# A nanobody against a Streptomyces winged helix-turn-helix regulator

The site on this winged helix-turn-helix transcriptional regulator from Streptomyces posed a problem of mixed chemistry. Acidic side chains lined one helix, leucines and a phenylalanine lay close by, and the neighboring loops exposed backbone groups. A binder had to cover the nonpolar surface without leaving polar groups stranded. All structures and binding effects described here were predicted by computation, not measured in a laboratory.

Target sequence: MGTLGGVTTAENDPRAPFEQLADDLREQIRSGDIAPGQKLPSVRELTERLGFASATVQKALRVLRGEGWIFTTGRGSFAHDPESPYGGSAPPVTAEQFAELKDQLTALTERVRSLEQRLPEHSGT

Starting nanobody (VHH): QVQLQESGGGLVQAGGSLRLSCAASGSNLSRSAMGWYRQAPGKQREFVAISLIRSTNYAGSVKGRFTISRDNAKNTVYLQMNSLEPEDTAVYYCNVQKSLGQYWGQGTQVTVSA

Here is the predicted structure of the unmutated complex.
């Protein structure tokens, strides 16, 4: 079978699904429908929304990452401008990433404060 | 803002056919994924079919019976449902994925009697 990506049949091309998904996401980034720095849906969201198996979604994202169309952090996958001066390395923080980091830092700070309030500080009155 | 209107639901006997339509307004959707989900009573919403830019995907339970198609000039996606079975009974929701967000219709009831 010499089938390449970009063509879908319902039942006969198990290698095509990850290429189909990758092709679709790449085109969305190329066209600007997904702007550079914009967060992509998670593996779970893509699986649920598009009906692909989790392994298929992971393979598609791996292909896109190797091509430089996305970059992945502990917070998810983000669209990348292939002409970025940073190349395929970790790209600069986007405004959305910065806002999300601020939110998580706030939440973590609140958890640390809550844990510190549970520590014994009383030493005699 | 994208608005979605489903139509074509109803009551049909097992083995019958229905065609669902979902018209979208408020944006050009030629490059957006459009699809269908369903929710039976007491169950979680489940994927049925999606039309991507160059391809389609179907849930295994509907392959060969349901066909998704789209008319980009009308901003409309269709679901042709053939050989309907009682387990296909559900509210069917149209879904559009635009700018990584999702838009949902209000749903249309499909009831398949034995």
């Amino acid at each position: 079978m010499g089938t390449l990506g970009g063509v879908t049949t319902a039942e006969n091309d198990p290698r095509a699904p990850f290429e189909q998904l990758a092709d679709d996401l790449r085109e969305q980034i190329r066209s600007g429908d997904i702007a550079p720095g914009q967060k992509l849906p998670s593996v779970r969201e893509l699986t649920e929304r598009l009906g692909f198996a989790s392994a298929t979604v992971q393979k598609a994202l791996r292909v896109l990452r190797g091509e430089g169309w996305i970059f992945t952090t502990g917070r998810g996958s983000f669209a990348h401008d292939p002409e970025s001066p940073y190349g395929g390395s970790a790209p600069p923080v986007t405004a959305e990433q910065f806002a999300e980091l601020k939110d998580q830092l706030t939440a973590l700070t609140e958890r640390v404060r809550s844990l510190e309030q549970r520590l014994p500080e009383h030493s005699g009155t | 803002q994208v608005q979605l209107q489903e139509s074509g639901g109803g009551l049909v006997q097992a083995g019958g056919s229905l065609r669902l339509s979902c018209a979208a307004s408020g944006s050009n959707l030629s490059r957006s994924a459009m699809g269908w989900y369903r929710q039976a009573p007491g169950k979680q919403r489940e994927f049925v079919a999606i039309s991507l830019i160059r391809s389609t995907n179907y849930a295994g339970s509907v392959k060969g019976r349901f066909t998704i198609s789209r008319d980009n000039a009308k901003n409309t996606v269709y679901l042709q449902m053939n050989s309907l079975e009682p387990e296909d009974t559900a509210v069917y929701y149209c879904n559009v994925q635009k700018s990584l967000g999702q838009y949902w219709g209000q749903g249309t009831q499909v009831t398949v009697s034995a």

Numbering runs sequentially along each chain rather than following an antibody scheme. Each design was made from, and compared with, the best design so far, called the parent.

## CDR2 at the target's Gly51 and Phe52

The first design carried N57V. The binder's Asn57 had hydrogen-bonded to the backbone of target Leu50 and Gly51 and rested against target Phe52. For the N57V variant, the predicted strength of binding shrank sharply. No reliable binding pose emerged, probably because valine's side chain cannot form those hydrogen bonds.

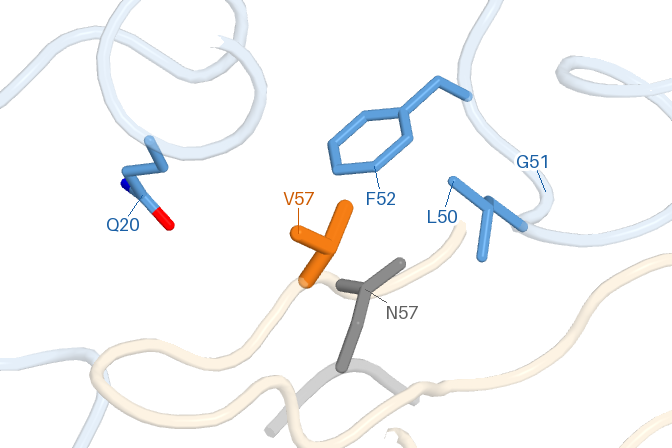
N57V beside target Gln20, Leu50, Gly51 and Phe52, with the old side chain gray, the new one orange and target residues blue. Here and below, any dashes link polar atoms that lie close in one sampled model; the text goes by what most predictions agree on, which may be fewer bonds.

L52F enlarged a binder leucine that had packed against target Asp24 and Phe52. Following L52F, the target was predicted to be bound far worse than by the parent. The complex could not be modelled with confidence, suggesting that a rigid ring did not suit the space the leucine filled.

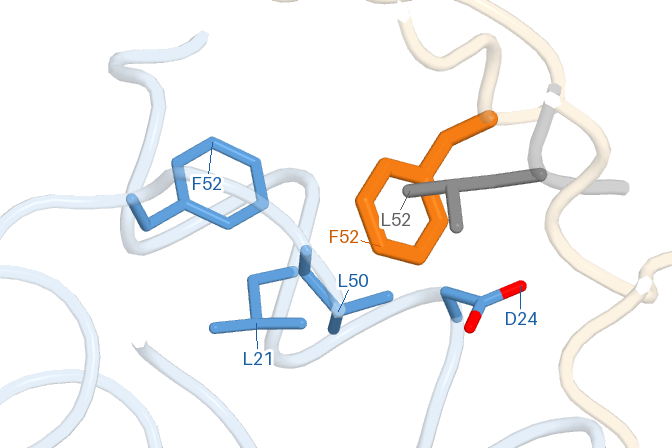
L52F among target Leu21, Asp24, Leu50 and Phe52.

## CDR1 over the acidic patch

R31F+T56I changed two loops. In CDR1, Arg31 had formed salt bridges with target Glu27 and Asp33 and hydrogen bonds to Ser31 and the Glu27 backbone; in CDR2, Thr56 had only grazed target Gln20. The pair was predicted to make a much tighter binder, and this design became the parent. Phe31 lay across target Glu27, Ser31 and Asp33, while Ile56 packed on target Thr9. In CDR3, Lys98 gained a salt bridge and Ser99 gained hydrogen bonds, all with target Asp33. Removing the arginine may have freed that aspartate for CDR3, although this design could not separate the two substitutions.

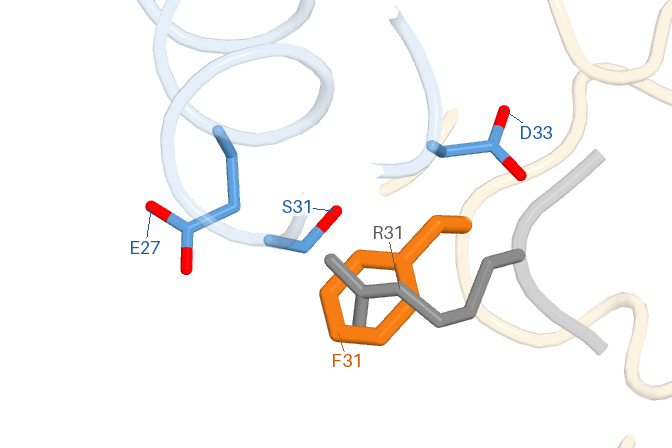
R31F at target Glu27, Ser31 and Asp33.

F31N put a small amide in place of the ring covering those three target residues. According to the prediction, it made the binder far worse at holding the target. Asn31 only brushed target Gln28, Ser31 and Asp33. The binder's Ser99 lost a backbone hydrogen bond to Asp33 and its Leu100 left target Leu40, although its Arg54 gained a salt bridge with target Asp23. The ring's broad surface probably both covered the patch and helped seat CDR3.

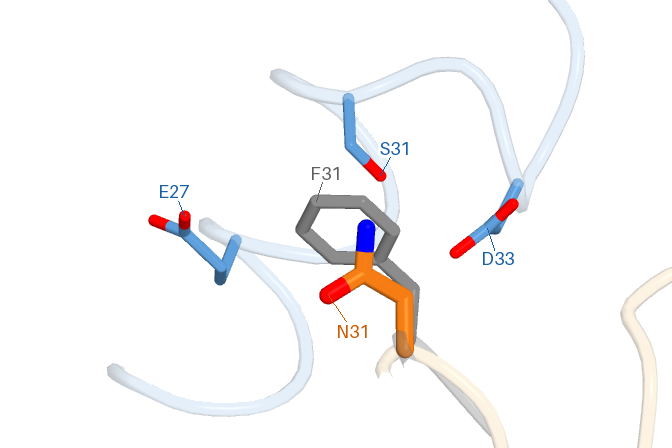
F31N at target Glu27, Ser31 and Asp33.

## Along CDR2

N57T placed a hydroxyl where the binder's amide had bonded to the backbone of target Leu50 and Gly51. For this variant, computed binding strength fell steeply. No dependable pose was found. Threonine can hydrogen-bond, but like valine it is short and beta-branched, so asparagine's reach and geometry seemed to matter more than polarity alone.

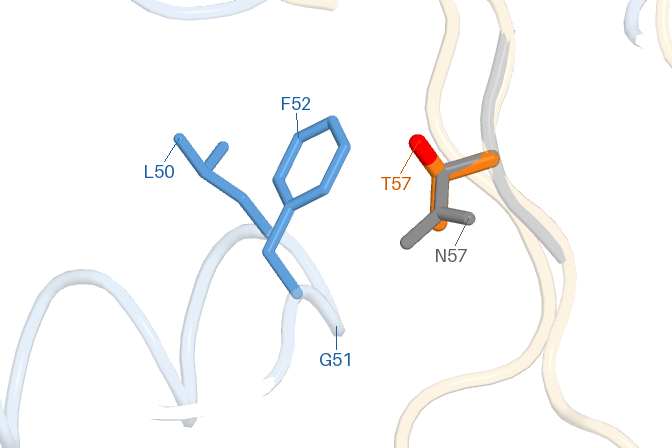
N57T laid onto the parent's pose, near target Leu50, Gly51 and Phe52.

L52R+Q97M replaced the CDR2 leucine lying on target Asp24 and Phe52 and the CDR3 glutamine lying on target Arg49. Following these substitutions, the target was expected to be held much more weakly than by the parent. The binding mode was unresolved. A charge beside the target's phenylalanine was a plausible cost, but the methionine may also have contributed.

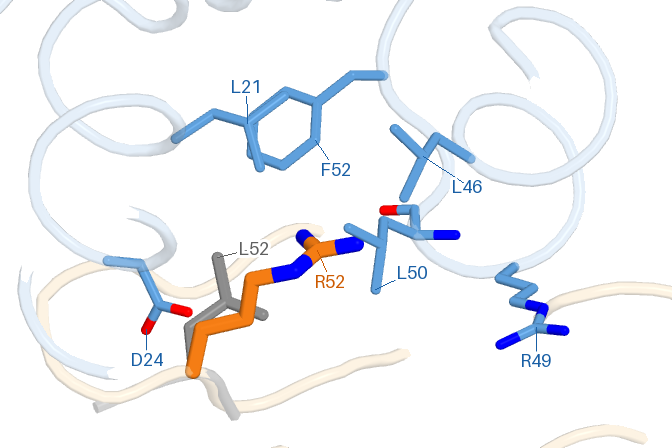
L52R laid onto the parent's pose, among target Leu21, Asp24, Leu50 and Phe52.

Y58N changed a binder tyrosine that had no consistent contact with the target. It was predicted to give a far looser binder than the parent, with no trustworthy pose. The contacts did not explain this; the tyrosine may have supported the nanobody's own structure next to Asn57.

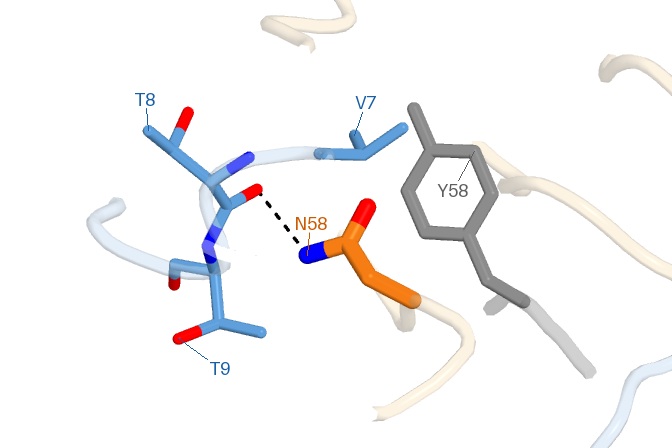
Y58N with target Val7, Thr8 and Thr9.

I53Y enlarged a binder residue that had packed on target Asp24, Glu27 and Gln28 while bonding to Asp24 through its backbone. According to the prediction, it left the binder much worse at holding the target. Tyr53 kept the backbone bond but packed only on Glu27, and the pose shifted. The binder's Phe31 lost contact with target Asp33, and its Arg54 lost a salt bridge to target Glu27. The ring apparently fitted the helix surface less well than isoleucine and displaced its neighbors.

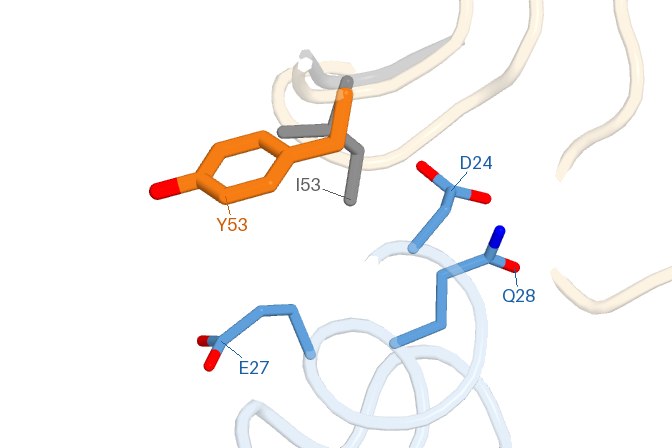
I53Y against target Asp24, Glu27 and Gln28.

In I50L+S55D, the binder's Ile50 had touched target Leu50, and its Ser55 had hydrogen-bonded to target Arg15 and packed on Gln20. For this variant, predicted binding weakened greatly, and no pose could be assigned with confidence. Altered branching at position 50 or a new negative charge near the acidic helix could have been responsible.

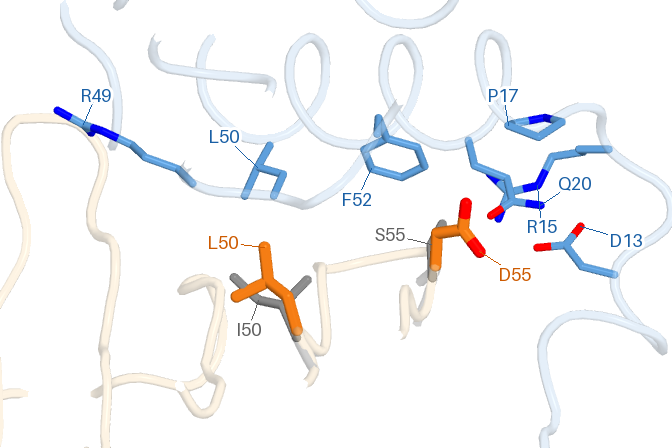
S55D and I50L laid onto the parent's pose, with target Arg15, Gln20, Leu50 and Phe52.

## CDR2 and CDR3 side by side

R54L+Y58A+L100Y replaced three binder residues. Arg54 had paired with target Glu27 and bonded through its backbone to Arg15, and Tyr58 had lacked a steady contact. Leu100 had nestled among target Ile34, Gln38, Leu40 and Pro41, with a backbone bond to Arg49. Following these changes, the target was predicted to be bound far less well than by the parent. No convincing pose remained. Losing Tyr58 might have been enough, given Y58N, so little could be concluded about the other two substitutions.

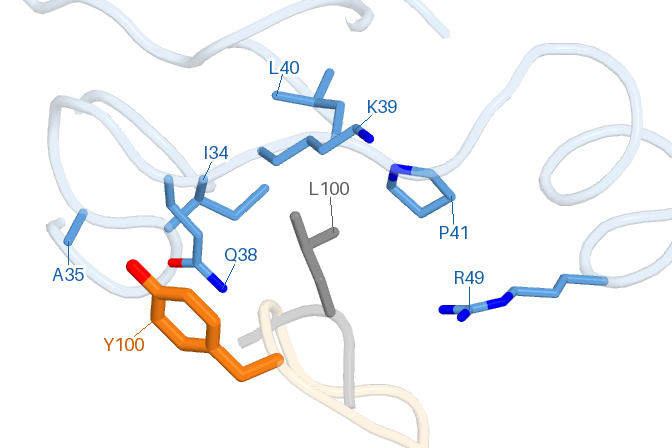
L100Y laid onto the parent's pose, among target Ile34, Gln38, Leu40, Pro41 and Arg49.

I50L+L52W+S55R altered the binder residues that had met target Leu50, Asp24 and Phe52, and Arg15 and Gln20, respectively. The modelled result was a much looser binder than the parent, without a well-defined pose. Tryptophan may have crowded position 52, as phenylalanine seemed to, but no substitution was isolated.

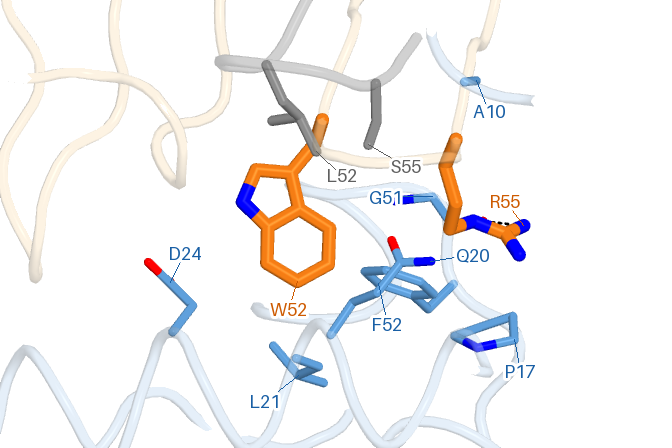
L52W and S55R near target Gln20, Leu21, Asp24 and Phe52.

R54G+N57P removed the binder side chains that had formed the salt bridge to target Glu27 and the hydrogen bonds to the backbone of target Leu50 and Gly51. According to the prediction, the binder became far worse at holding the target, and its placement was uncertain. The missing asparagine offered one explanation, and glycine and proline could also have distorted the loop.

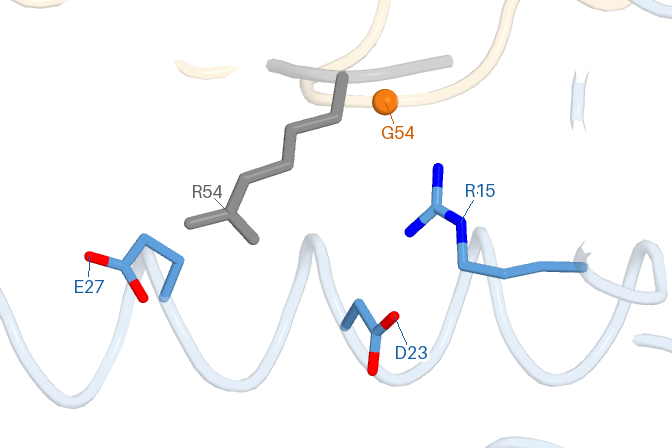
R54G laid onto the parent's pose, near target Arg15, Asp23 and Glu27.

S55L+N57S+Y58I changed the binder's serine at target Arg15 and Gln20, its asparagine at target Leu50, Gly51 and Phe52, and the adjoining tyrosine. For this variant, expected binding strength dropped heavily. It yielded no credible pose. Replacing Asn57 or Tyr58 alone had already been costly, so the effect of Leu55 stayed unknown.

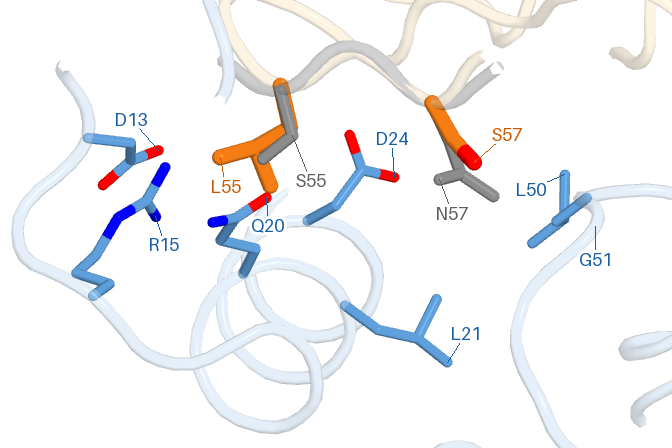
S55L and N57S laid onto the parent's pose, with target Arg15, Gln20, Leu50 and Gly51.

In R54H+S55A+G101R, the binder's Arg54 and Ser55 had both bonded to target Arg15, with Arg54 also pairing with Glu27 and Ser55 touching Gln20. Gly101 in CDR3 had made no regular contact. Following these substitutions, the target was predicted to be bound better than by the parent, and all three were carried forward.

His54 hydrogen-bonded to target Asp24 through both side chain and backbone. Ala55 added another backbone bond to Asp24 and still touched Gln20, while Arg101 found no steady partner. The binder's Phe31 and Tyr37 gained hydrogen bonds to target Gln28 and Glu48, respectively, and its Leu52 traded target Phe52 for Leu50. Gathering hydrogen bonds around Asp24 plausibly outweighed the lost salt bridge, though no single substitution could be credited.

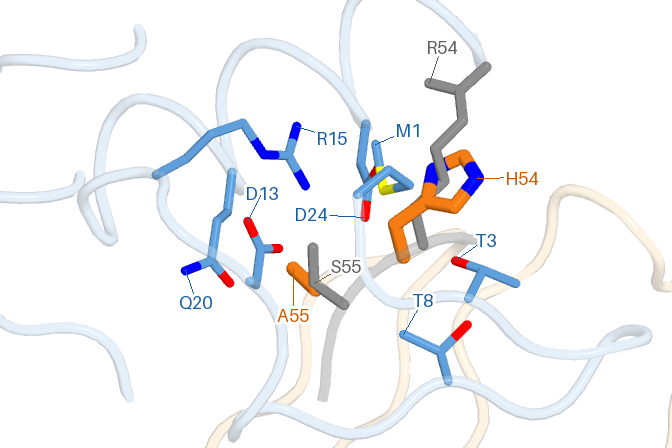
R54H and S55A near target Arg15, Gln20 and Asp24.

## The helix face around the target's Asp24

I53L moved a methyl branch on the binder side chain that had packed against target Asp24 and Glu27. It was predicted to make a looser binder than the parent. Leu53 kept the backbone bond to Asp24 but packed only on Glu27. The binder's His54 gained packing on Asp24, while its Leu52 lost target Leu50. As with tyrosine, the side chain no longer covered Asp24, which suggested that isoleucine's particular shape suited this spot.

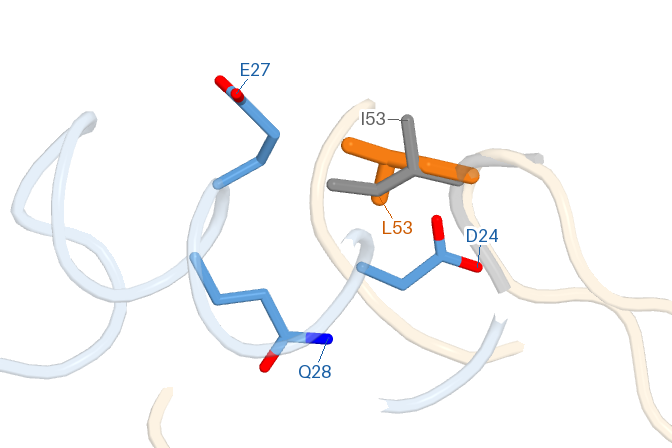
I53L against target Asp24, Glu27 and Gln28.

I53D+I56V+L100F replaced the same isoleucine, along with the binder's Ile56, then resting on target Thr8, and its Leu100, which lay on target Ile34, Gln38 and Pro41. According to the prediction, the binder held the target far less well. Asp53 kept only its backbone bond, Val56 made glancing contacts, and Phe100 no longer packed on Gln38. Hydrogen bonds from the binder's His54 and Ala55 to target Asp24, and from its Phe31 to target Gln28, were lost. Repulsion between the new aspartate and the acidic helix was a likely contributor, though it was not tested alone.

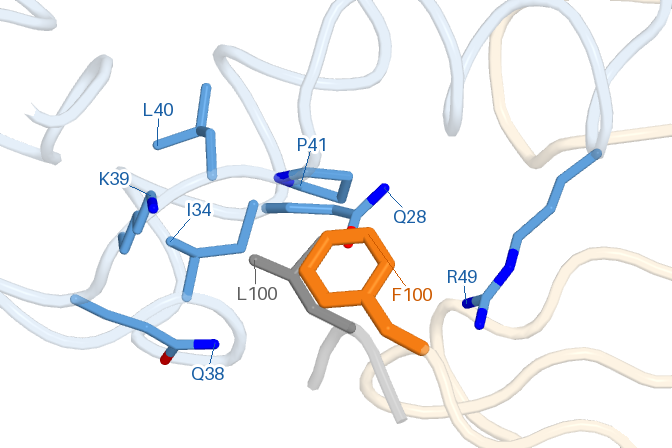
L100F among target Ile34, Gln38, Leu40, Pro41 and Arg49.

## CDR1 between the target's helices

A33F enlarged a CDR1 alanine that had scarcely reached target Gln28. For the A33F variant, the predicted strength of binding grew, and it became the parent. Phe33 packed on target Asp24, Leu25, Gln28 and Leu50, and the binder's Leu52 moved from target Leu50 to Leu21 and Phe52. The ring probably filled a partly nonpolar gap between the helices, repaying the loss of hydrogen bonds from the binder's Tyr37 and Gln97 to the target backbone.

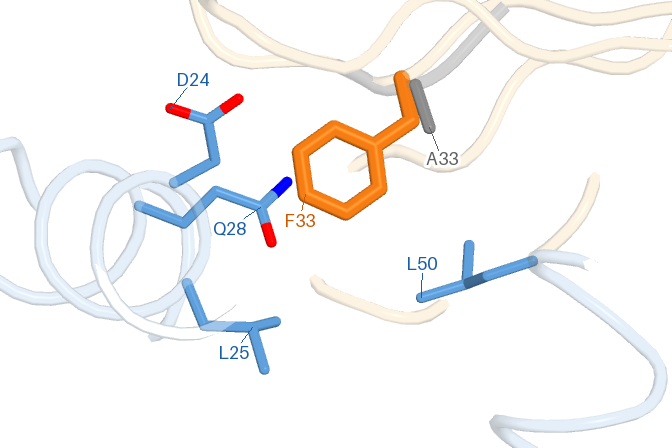
A33F among target Asp24, Leu25, Gln28 and Leu50.

F31R+F33A+I56T restored three starting residues. The binder's Phe31 had covered target Glu27, Ser31 and Asp33, its Phe33 had contacted Asp24, Leu25, Gln28 and Leu50, and its Ile56 had only skimmed the target around Thr8 and Gln20. Following these reversions, the target was predicted to be bound far worse than by the parent. Arg31 regained its salt bridge to target Asp33, but Ala33 and Thr56 hardly reached the target. The binder's Leu52 and Ile53 each lost packing, and its Ser99 lost a backbone bond to Asp33, although its Gln97 recovered a hydrogen bond. The restored polar contacts apparently could not offset the lost packing.

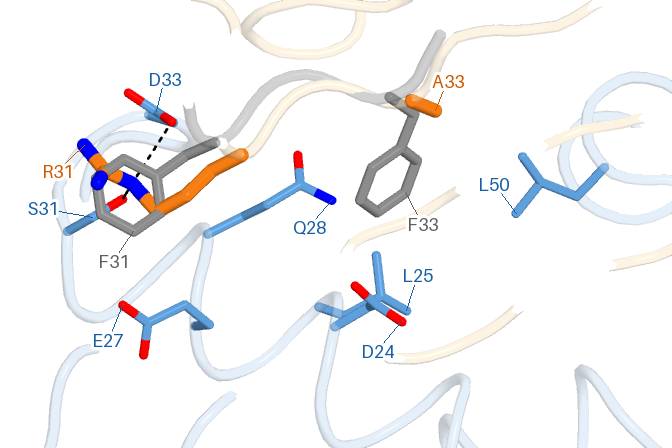
F31R and F33A with target Leu25, Glu27, Gln28, Ser31, Asp33 and Leu50.

## The assembled interface

The best design carried R31F+A33F+R54H+S55A+T56I+G101R. It was predicted to bind far better than the starting nanobody, with a confidently modelled interface.

Final sequence: QVQLQESGGGLVQAGGSLRLSCAASGSNLSFSFMGWYRQAPGKQREFVAISLIHAINYAGSVKGRFTISRDNAKNTVYLQMNSLEPEDTAVYYCNVQKSLRQYWGQGTQVTVSA

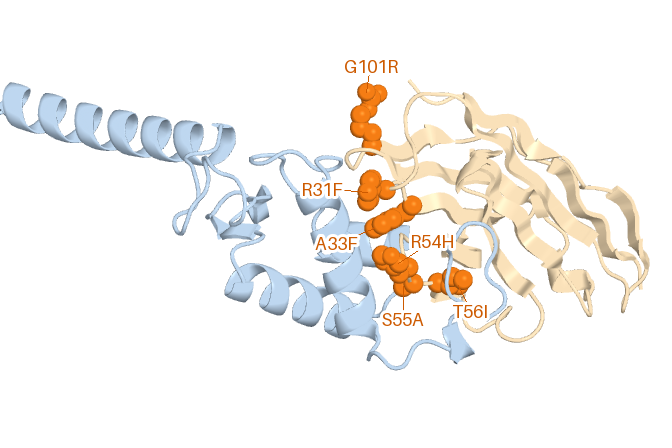
The whole final complex, with the target pale blue, the binder pale orange and side chains that differ from the start shown as orange spheres.

## What this target wants

The predictions favored two aromatic rings in the binder's CDR1: Phe31 across target Glu27, Ser31 and Asp33, and Phe33 against target Leu25 and Leu50. In CDR2, they favored compact aliphatic side chains, Leu52 and Ile53, and the amide of Asn57 against the backbone of target Leu50 and Gly51. His54 and Ala55, supported only as part of a combination, supplied hydrogen bonds to target Asp24.

In CDR3, Lys98 and Ser99 engaged target Asp33, while Leu100 covered the patch around target Ile34 and Pro41. The binder's Tyr37, Phe47 and Ile50 met the target's Arg49 to Gly51 stretch. None of these was varied alone, and the separate value of Ile56 and Arg101 also remained open.

The predictions argued against a small polar residue at binder position 31, rings at 52 or 53, even the conservative leucine at 53, and replacing Asn57 or Tyr58. Overall, they favored close packing and well-placed hydrogen bonds over simply adding positive charge opposite the acidic helix.